Designing a minibinder against a cyanobacterial cofactor biosynthesis protein

The target is a dinitrogenase iron-molybdenum cofactor biosynthesis domain-containing protein from Cyanobacteriota, possibly just one domain of it.

Target sequence: MITVRNSIRVAVATKGGGIVNEHFGHAKEFQIYEVNDAQATFLETRQVIPYCKGGYGEQSAMDDILQKLSDCTAVLVLKIGAGAEERLRTAGIEAVQVYDAIETAVLDFYEQWHEINSSTPIQEVQV

The site spans helices, a strand and nearby loops, and mixes acidic side chains with nonpolar ones. Our binder is a helical protein of 86 residues.

Starting sequence: NRREAMRELLQSFREFAARRGSYKEAFLALLRFLREQGIITEEVEREEREAAERSIGDPKEIQSRFWNLMRRIPSSHFRAIFSFLQ

This is the structural model for those sequences.
């Protein structure tokens, strides 16, 4: 069967253990996953300048993060401040606050994204 | 199952929002209902209300917030939520 599935890239802030458990502003890196309706595949880890507490003088850190996540539909984090969330949203990146296993969280985000953004009536039949 | 229920809840919310003419106002009404029923805490209701009020009312953003909120709610409450959204 030739079924083409859309995939998206999702960034994850993690302290390890396969869990979404790092604050956006403290993250020194993001793990990048390619996600479709069946699978989440780890692609790479991207190093960033941490946005840091309070955000003072960290405008270049946010610009660095936005550039490095520019191919991502979303970033999953334990916690994020309203200002950083708004900057991401303006750049087309959804920030999701979640505490869960990474695989579970990114697959749930794909379903959310698909249901909200993919209203095409000719969706291929999937299990 | 829960995935199917989540999709049905989202569709019910869309129809509810369409009847009200505003995704933002629909979400705020839902938050009040959930708090009054004890389904969410005052803290959760406050956080979500503040986030929605900062929003420009973008339907996709509000739907995402709806989905993420329903994800946290035990399915035992879904019948009441469906009924409210009718």
């Amino acid at each position: 069967m030739i079924t083409v599935r859309n995939s998206i890239r999702v960034a994850v802030a993690t302290k390890g253990g396969g869990i979404v458990n790092e604050h956006f502003g403290h993250a020194k890196e993001f793990q990048i996953y390619e996600v479709n309706d069946a699978q989440a595949t780890f692609l790479e880890t991207r190093q960033v300048i941490p946005y840091c507490k309070g955000g003072y003088g960290e405008q270049s850190a946010m610009d660095d993060i936005l550039q490095k996540l520019s191919d991502c539909t979303a970033v999953l984090v334990l916690k994020i401040g309203a200002g950083a969330e708004e900057r991401l949203r303006t750049a087309g990146i959804e920030a999701v606050q979640v505490y869960d296993a990474i695989e579970t969280a990114v697959l749930d985000f794909y379903e959310q994204w698909h249901e909200i953004n993919s209203s095409t009536p000719i969706q291929e039949v999937q299990v | 199952n829960r995935r199917e229920a989540m999709r049905e809840l989202l569709q019910s919310f869309r129809e509810f929002a369409a009847r009200r003419g505003s995704y933002k106002e629909a979400f705020l009404a839902l938050l009040r209902f959930l708090r009054e029923q004890g389904i969410i805490t005052e803290e959760v209701e406050r956080e979500e209300r503040e986030a929605a009020e900062r929003s420009i009312g973008d339907p996709k953003e509000i739907q995402s917030r709806f989905w993420n909120l329903m994800r946290r709610i035990p399915s035992s409450h879904f019948r009441a939520i469906f009924s409210f959204l009718q």

At the outset, binder helix 1 lies against target E111 and E115, while helix 4 reaches target residues including E85, E94, D108, Q112 and I116. Every structure and binding effect here is computed rather than measured. Each candidate is built on the running best and compared with it.

Q: What happens with S12Q and W67A?

A: Predicted affinity rises, and both changes are carried forward. In helix 4, W67 hydrogen-bonds to target D108 and lies against E111, Q112 and E115, whereas alanine touches only Q112. The binder shifts, and its R3 gains a salt bridge to target D108. Losing the bulky ring may let it settle better, though S12Q, with no lasting contact, could contribute.

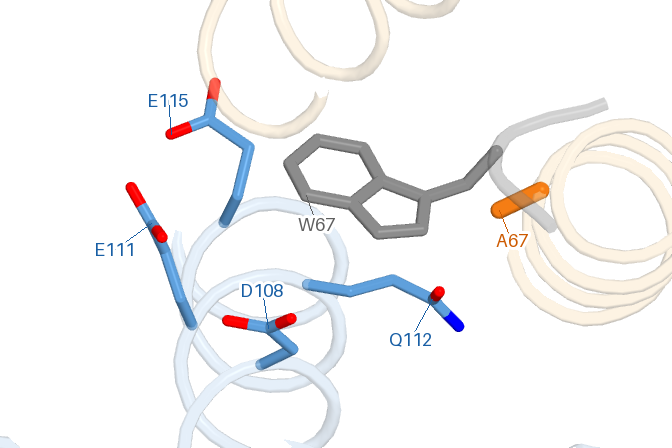
W67A beside target D108, E111, Q112 and E115, with the old side chain gray, the new one orange and target residues blue. These views use one predicted model apiece and draw its polar contacts as dashes; some don't hold up in repeat predictions, and the text doesn't count them.

Q: How about K60R, E61T, Q63E and N68D, all in helix 4?

A: The calculation strongly disfavors them and finds no reliable placement. In the running best, K60 and Q63 touch target I116, E61 pairs with target R89, and N68 hydrogen-bonds to target E94 and Q112. An aspartate at 68 plausibly repels E94, but any of the four could be responsible.

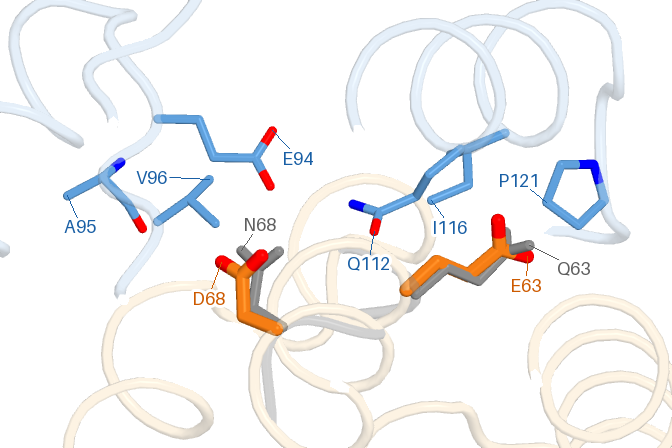
N68D and Q63E laid onto the earlier pose, near target E94, Q112 and I116.

Q: What do R7F, Y23A, R54A and N68I do?

A: Predicted affinity falls steeply, leaving the pose uncertain. The new side chains cannot form the salt bridges from R7 to target E111 and from R54 to target E86, or the hydrogen bonds of N68. Nonpolar groups probably suit these acidic partners poorly.

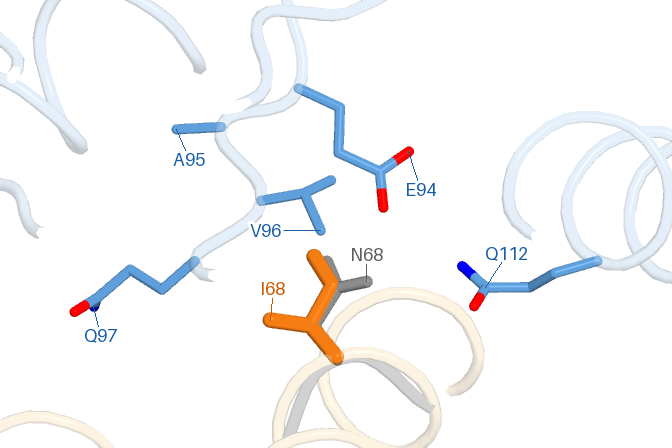
N68I laid onto the earlier pose, near target E94, V96 and Q112.

Q: And E8R with Q63L?

A: Predicted affinity is essentially unchanged, so neither is kept. Position 8 has no lasting target contact, and leucine at 63 rests on target I116 as glutamine does.

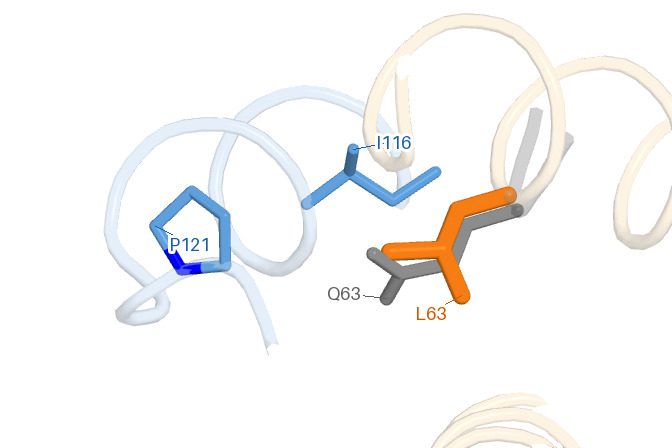
Q63L with target I116 and P121.

Q: What if we combine A5R, E8R, E47D and Q63L?

A: This candidate is superior by the score and becomes the running best. The previous candidate points to A5R or E47D as the difference, yet R5 makes no lasting contact and D47, in helix 3, touches target A82 less than glutamate does. The benefit may be indirect, since binder R2 gains salt bridges to target D100 and D108.

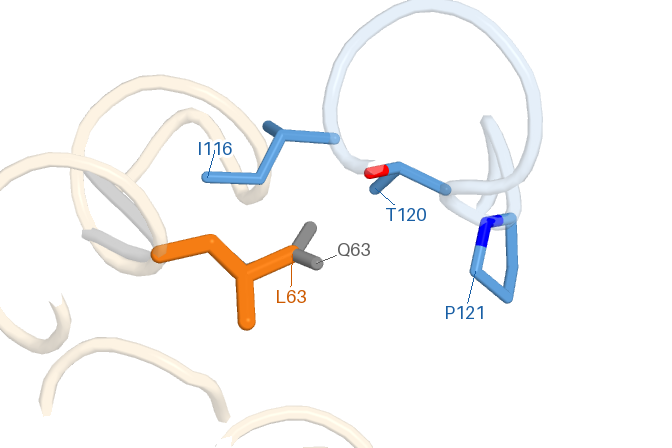
Q63L with target I116, T120 and P121.

Q: How do D47I and R54N fare in helix 3?

A: They are far inferior by the score. Both positions lose touch with the target, ending the R54 salt bridge to target E86. Binder E61 and R65 also lose their bridges to target R89 and E85, suggesting a wider disturbance of charge pairing.

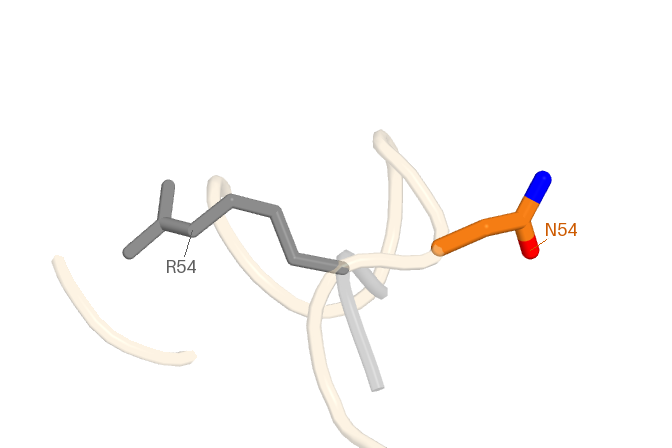
R54N, with the old binder laid onto the new pose and no target residue near enough to draw.

Q: What follows from R7K, R14Y, P59T and K60Q?

A: Predicted affinity falls sharply. K7 preserves the bridge to target E111, Q60 still meets target I116, and position 59 stays marginal. Tyrosine at 14, however, gives up a salt bridge to target E115 and a hydrogen bond to S119, which may be the main cost.

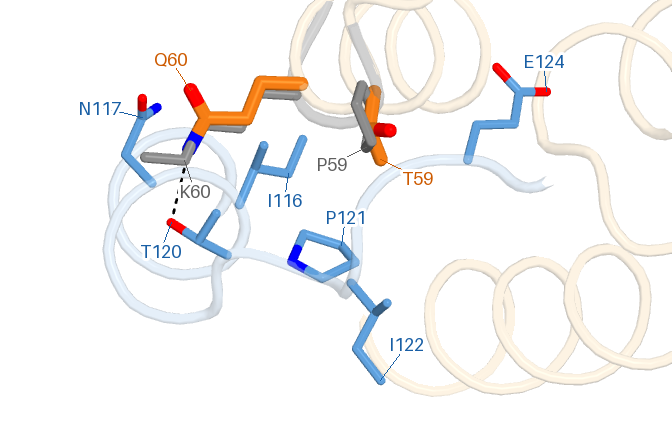
K60Q and P59T near target I116, N117, P121 and I122.

Q: Suppose we try R20L, D47E, A52V and A67W?

A: The calculation heavily disfavors this set. L20, E47 and V52 make no lasting contacts. Tryptophan recovers its original ones, but the binder shifts and its R2 loses target D100 and D108. This fits the idea that bulk at 67 costs more elsewhere than it gains locally.

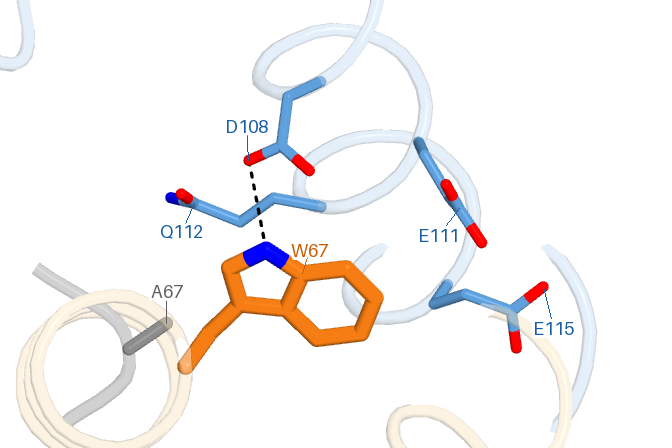
A67W with target D108, E111, Q112 and E115.

Q: What about L10F, E48M, K60R and L85F?

A: The candidate is much inferior by the score. F10 adds contact with target Q112, R60 reaches target T120 and I122, M48 removes an acid near target E85, and binder F85 stays off the interface. These local effects do not explain the result, though binder R54 does lose target E86.

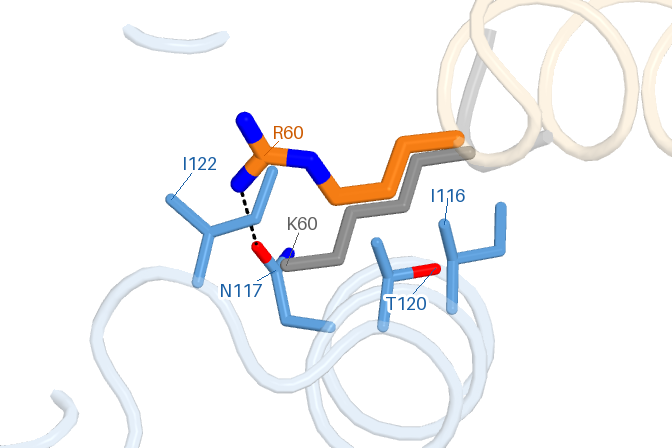
K60R with target I116, N117, T120 and I122.

Q: Where do R14Q, G21K, D47S and P59E take us?

A: Predicted affinity falls a long way. Positions 21, 47 and 59 only graze the target beforehand, whereas R14 holds target E115 and S119. Glutamine holds neither, again suggesting that the long, positive side chain matters.

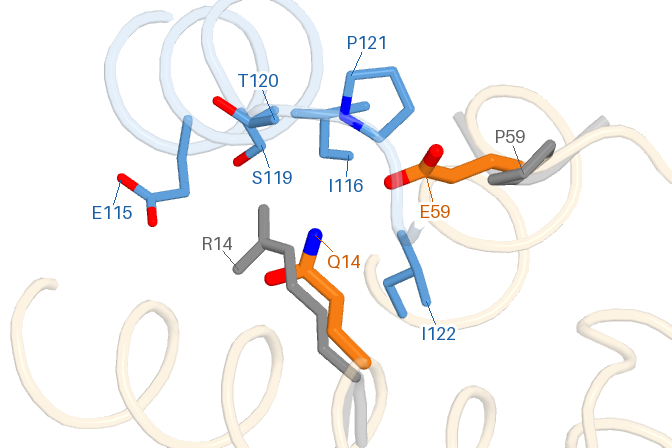
R14Q and P59E near target E115, S119, T120 and P121.

Q: And R14S with R72H?

A: The pair is strongly disfavored by the calculation. H72 keeps contact with target Q97 and adds a hydrogen bond to its backbone, while S14 merely brushes target I122. The missing bridge to target E115 is the likelier cause.

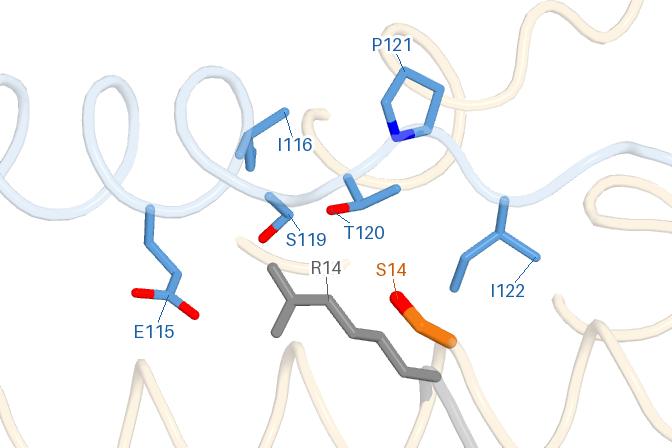
R14S with target E115, S119 and I122.

Q: How does the binder respond to R7H, K60L, N68W and R72N?

A: Predicted affinity falls greatly, and no dependable pose emerges. All four replace interface residues. Histidine is a weak substitute for arginine's charge at target E111, and tryptophan may be too large for the space N68 occupies by target E94 and V96.

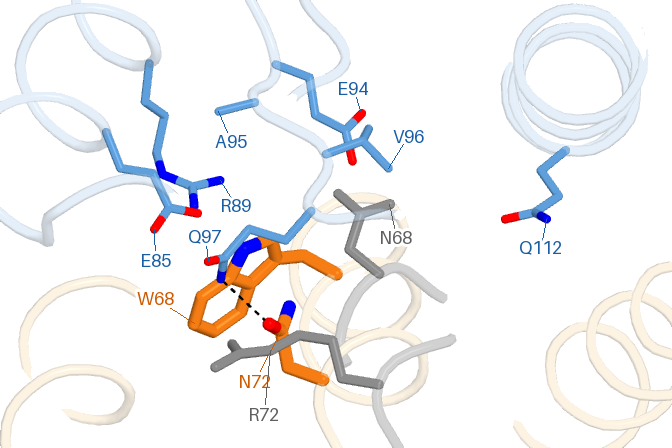
N68W and R72N near target E94, V96 and Q97.

Q: What comes of R7V, Y23V, R65K and R72L?

A: The result is far inferior by the score. V23, in helix 2, gains contact with target I122 and V125, but V7 cannot pair with the charge of target E111. K65 loses target E85 and sits near the positive R89, and L72 leaves target Q97. The added packing apparently cannot offset these losses.

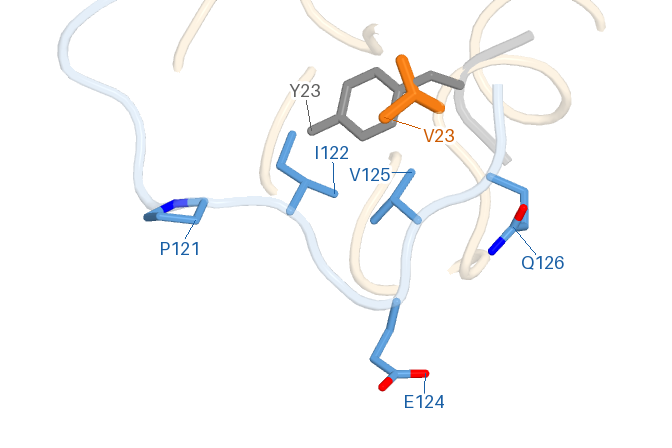
Y23V with target P121, I122, E124 and V125.

Q: What do L10N and R65P bring?

A: Predicted affinity falls markedly, with no convincing placement. Asparagine replaces a leucine lying against target E115 and I116. Proline removes the charge that pairs with target E85 and, lacking a backbone amide hydrogen, may distort helix 4.

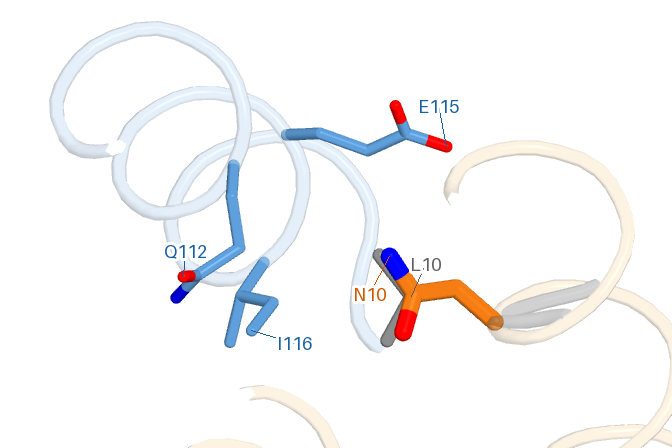
L10N laid onto the earlier pose, near target Q112, E115 and I116.

Q: How about L10E and L63A?

A: The calculation strongly disfavors them and cannot settle on a pose. Both leucines touch target I116, so this probably dismantles a nonpolar patch, while E10 would bring an acid close to target E115.

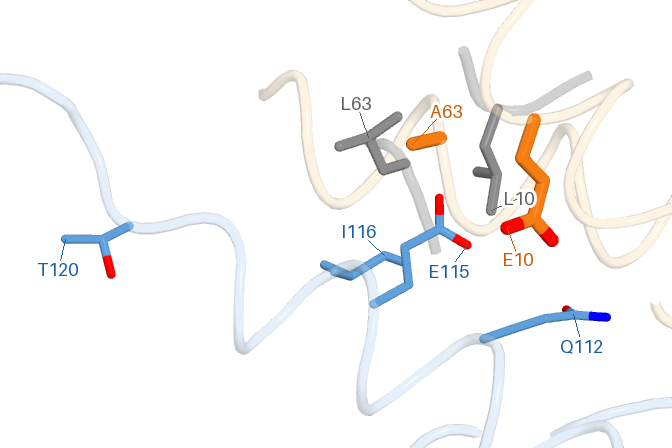
L10E and L63A near target E115 and I116.

Q: What happens with R7Y, L10M, R54H and R72E?

A: Predicted affinity falls steeply, and the pose is unresolved. Methionine keeps position 10 nonpolar, but the arginines facing target E111, E86 and Q97 all go. Shedding so much positive charge likely weakens attraction to this acidic surface.

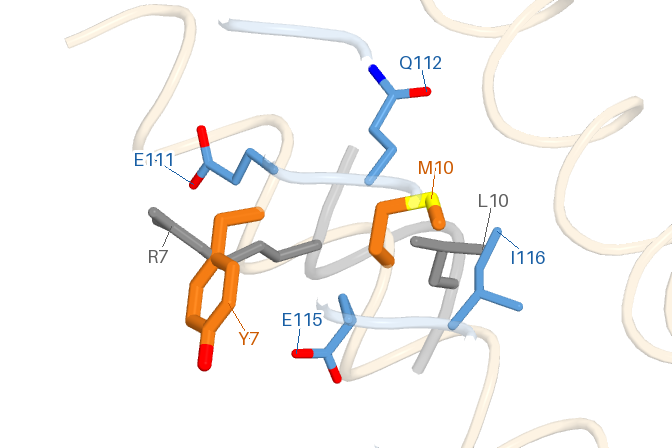
L10M and R7Y near target E111, E115 and I116.

Q: What about R20L, E48Q, A52V and S64H?

A: Predicted affinity rises greatly, and all four enter the running best. Serine at 64, in helix 4, only grazes the target. Histidine nestles against target E94, F109, Q112, W113 and I116 and hydrogen-bonds to Q112, so its polar ring appears to suit a partly aromatic hollow.

It cannot take sole credit. Although L20, Q48 and V52 make no lasting contacts, E48Q removes an acid near target E85. Binder R65 also takes over the bridge to target E86 from R54, so the R54 pairing is dispensable here.

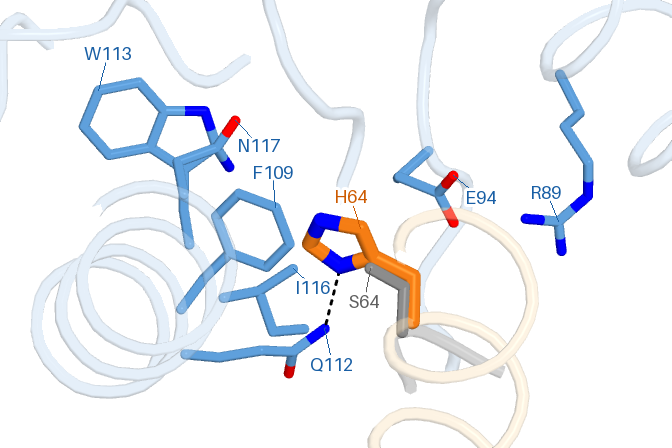
S64H with target E94, F109, Q112, W113 and I116.

Q: How do A18F, L63W, H64Y and N68Q fare?

A: They are far inferior by the score, with no trustworthy pose. Position 18 lies off the interface, but the other changes enlarge side chains already against target E94, Q112 or I116. Crowding is a reasonable guess.

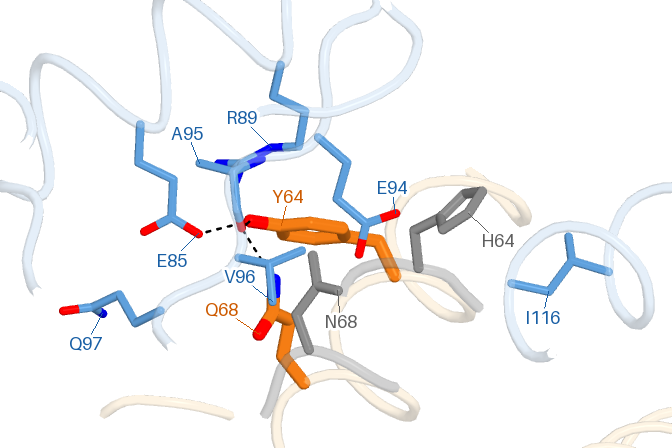
H64Y and N68Q near target E94, V96 and I116.

The best design overall is the seventeenth candidate, whose predicted affinity is far above that of the start. It carries A5R, E8R, S12Q, R20L, E47D, E48Q, A52V, Q63L, S64H and W67A, and its interface is modelled with confidence.

Final sequence: NRRERMRRLLQQFREFAARLGSYKEAFLALLRFLREQGIITEEVERDQREAVERSIGDPKEILHRFANLMRRIPSSHFRAIFSFLQ

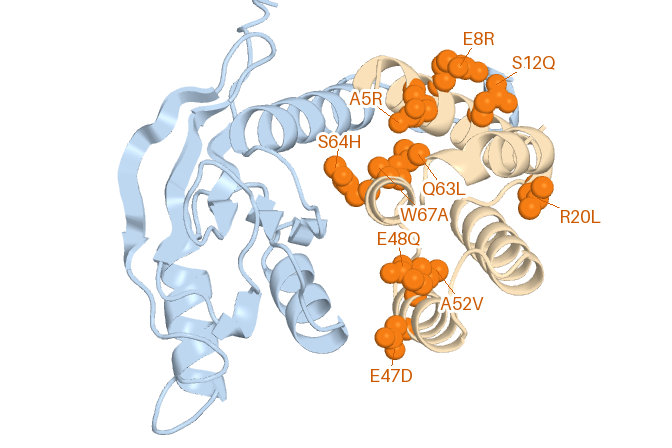
The final complex, with the target pale blue, the binder pale orange and side chains that differ from the start as orange spheres.

So what does this target want? Since changes always come in groups, preferences at single positions are inferences. In binder helix 4, the predictions favor histidine at 64 against target F109, W113 and I116, a small residue at 67, and asparagine at 68 to hydrogen-bond with target E94 and Q112. Leucines at 10 and 63 cover target I116, although glutamine seems about as good at 63.

Around this center, the predictions favor binder arginines facing target acids: R2 and R3 at D108, R7 at E111, R14 at E115 and R65 at E85 or E86, with R71 and R72 resting on target D108 and Q97. They disfavor candidates that strip away these charges, put a polar residue at 10, replace N68, restore tryptophan at 67, or bring proline or several oversized side chains into the middle of helix 4.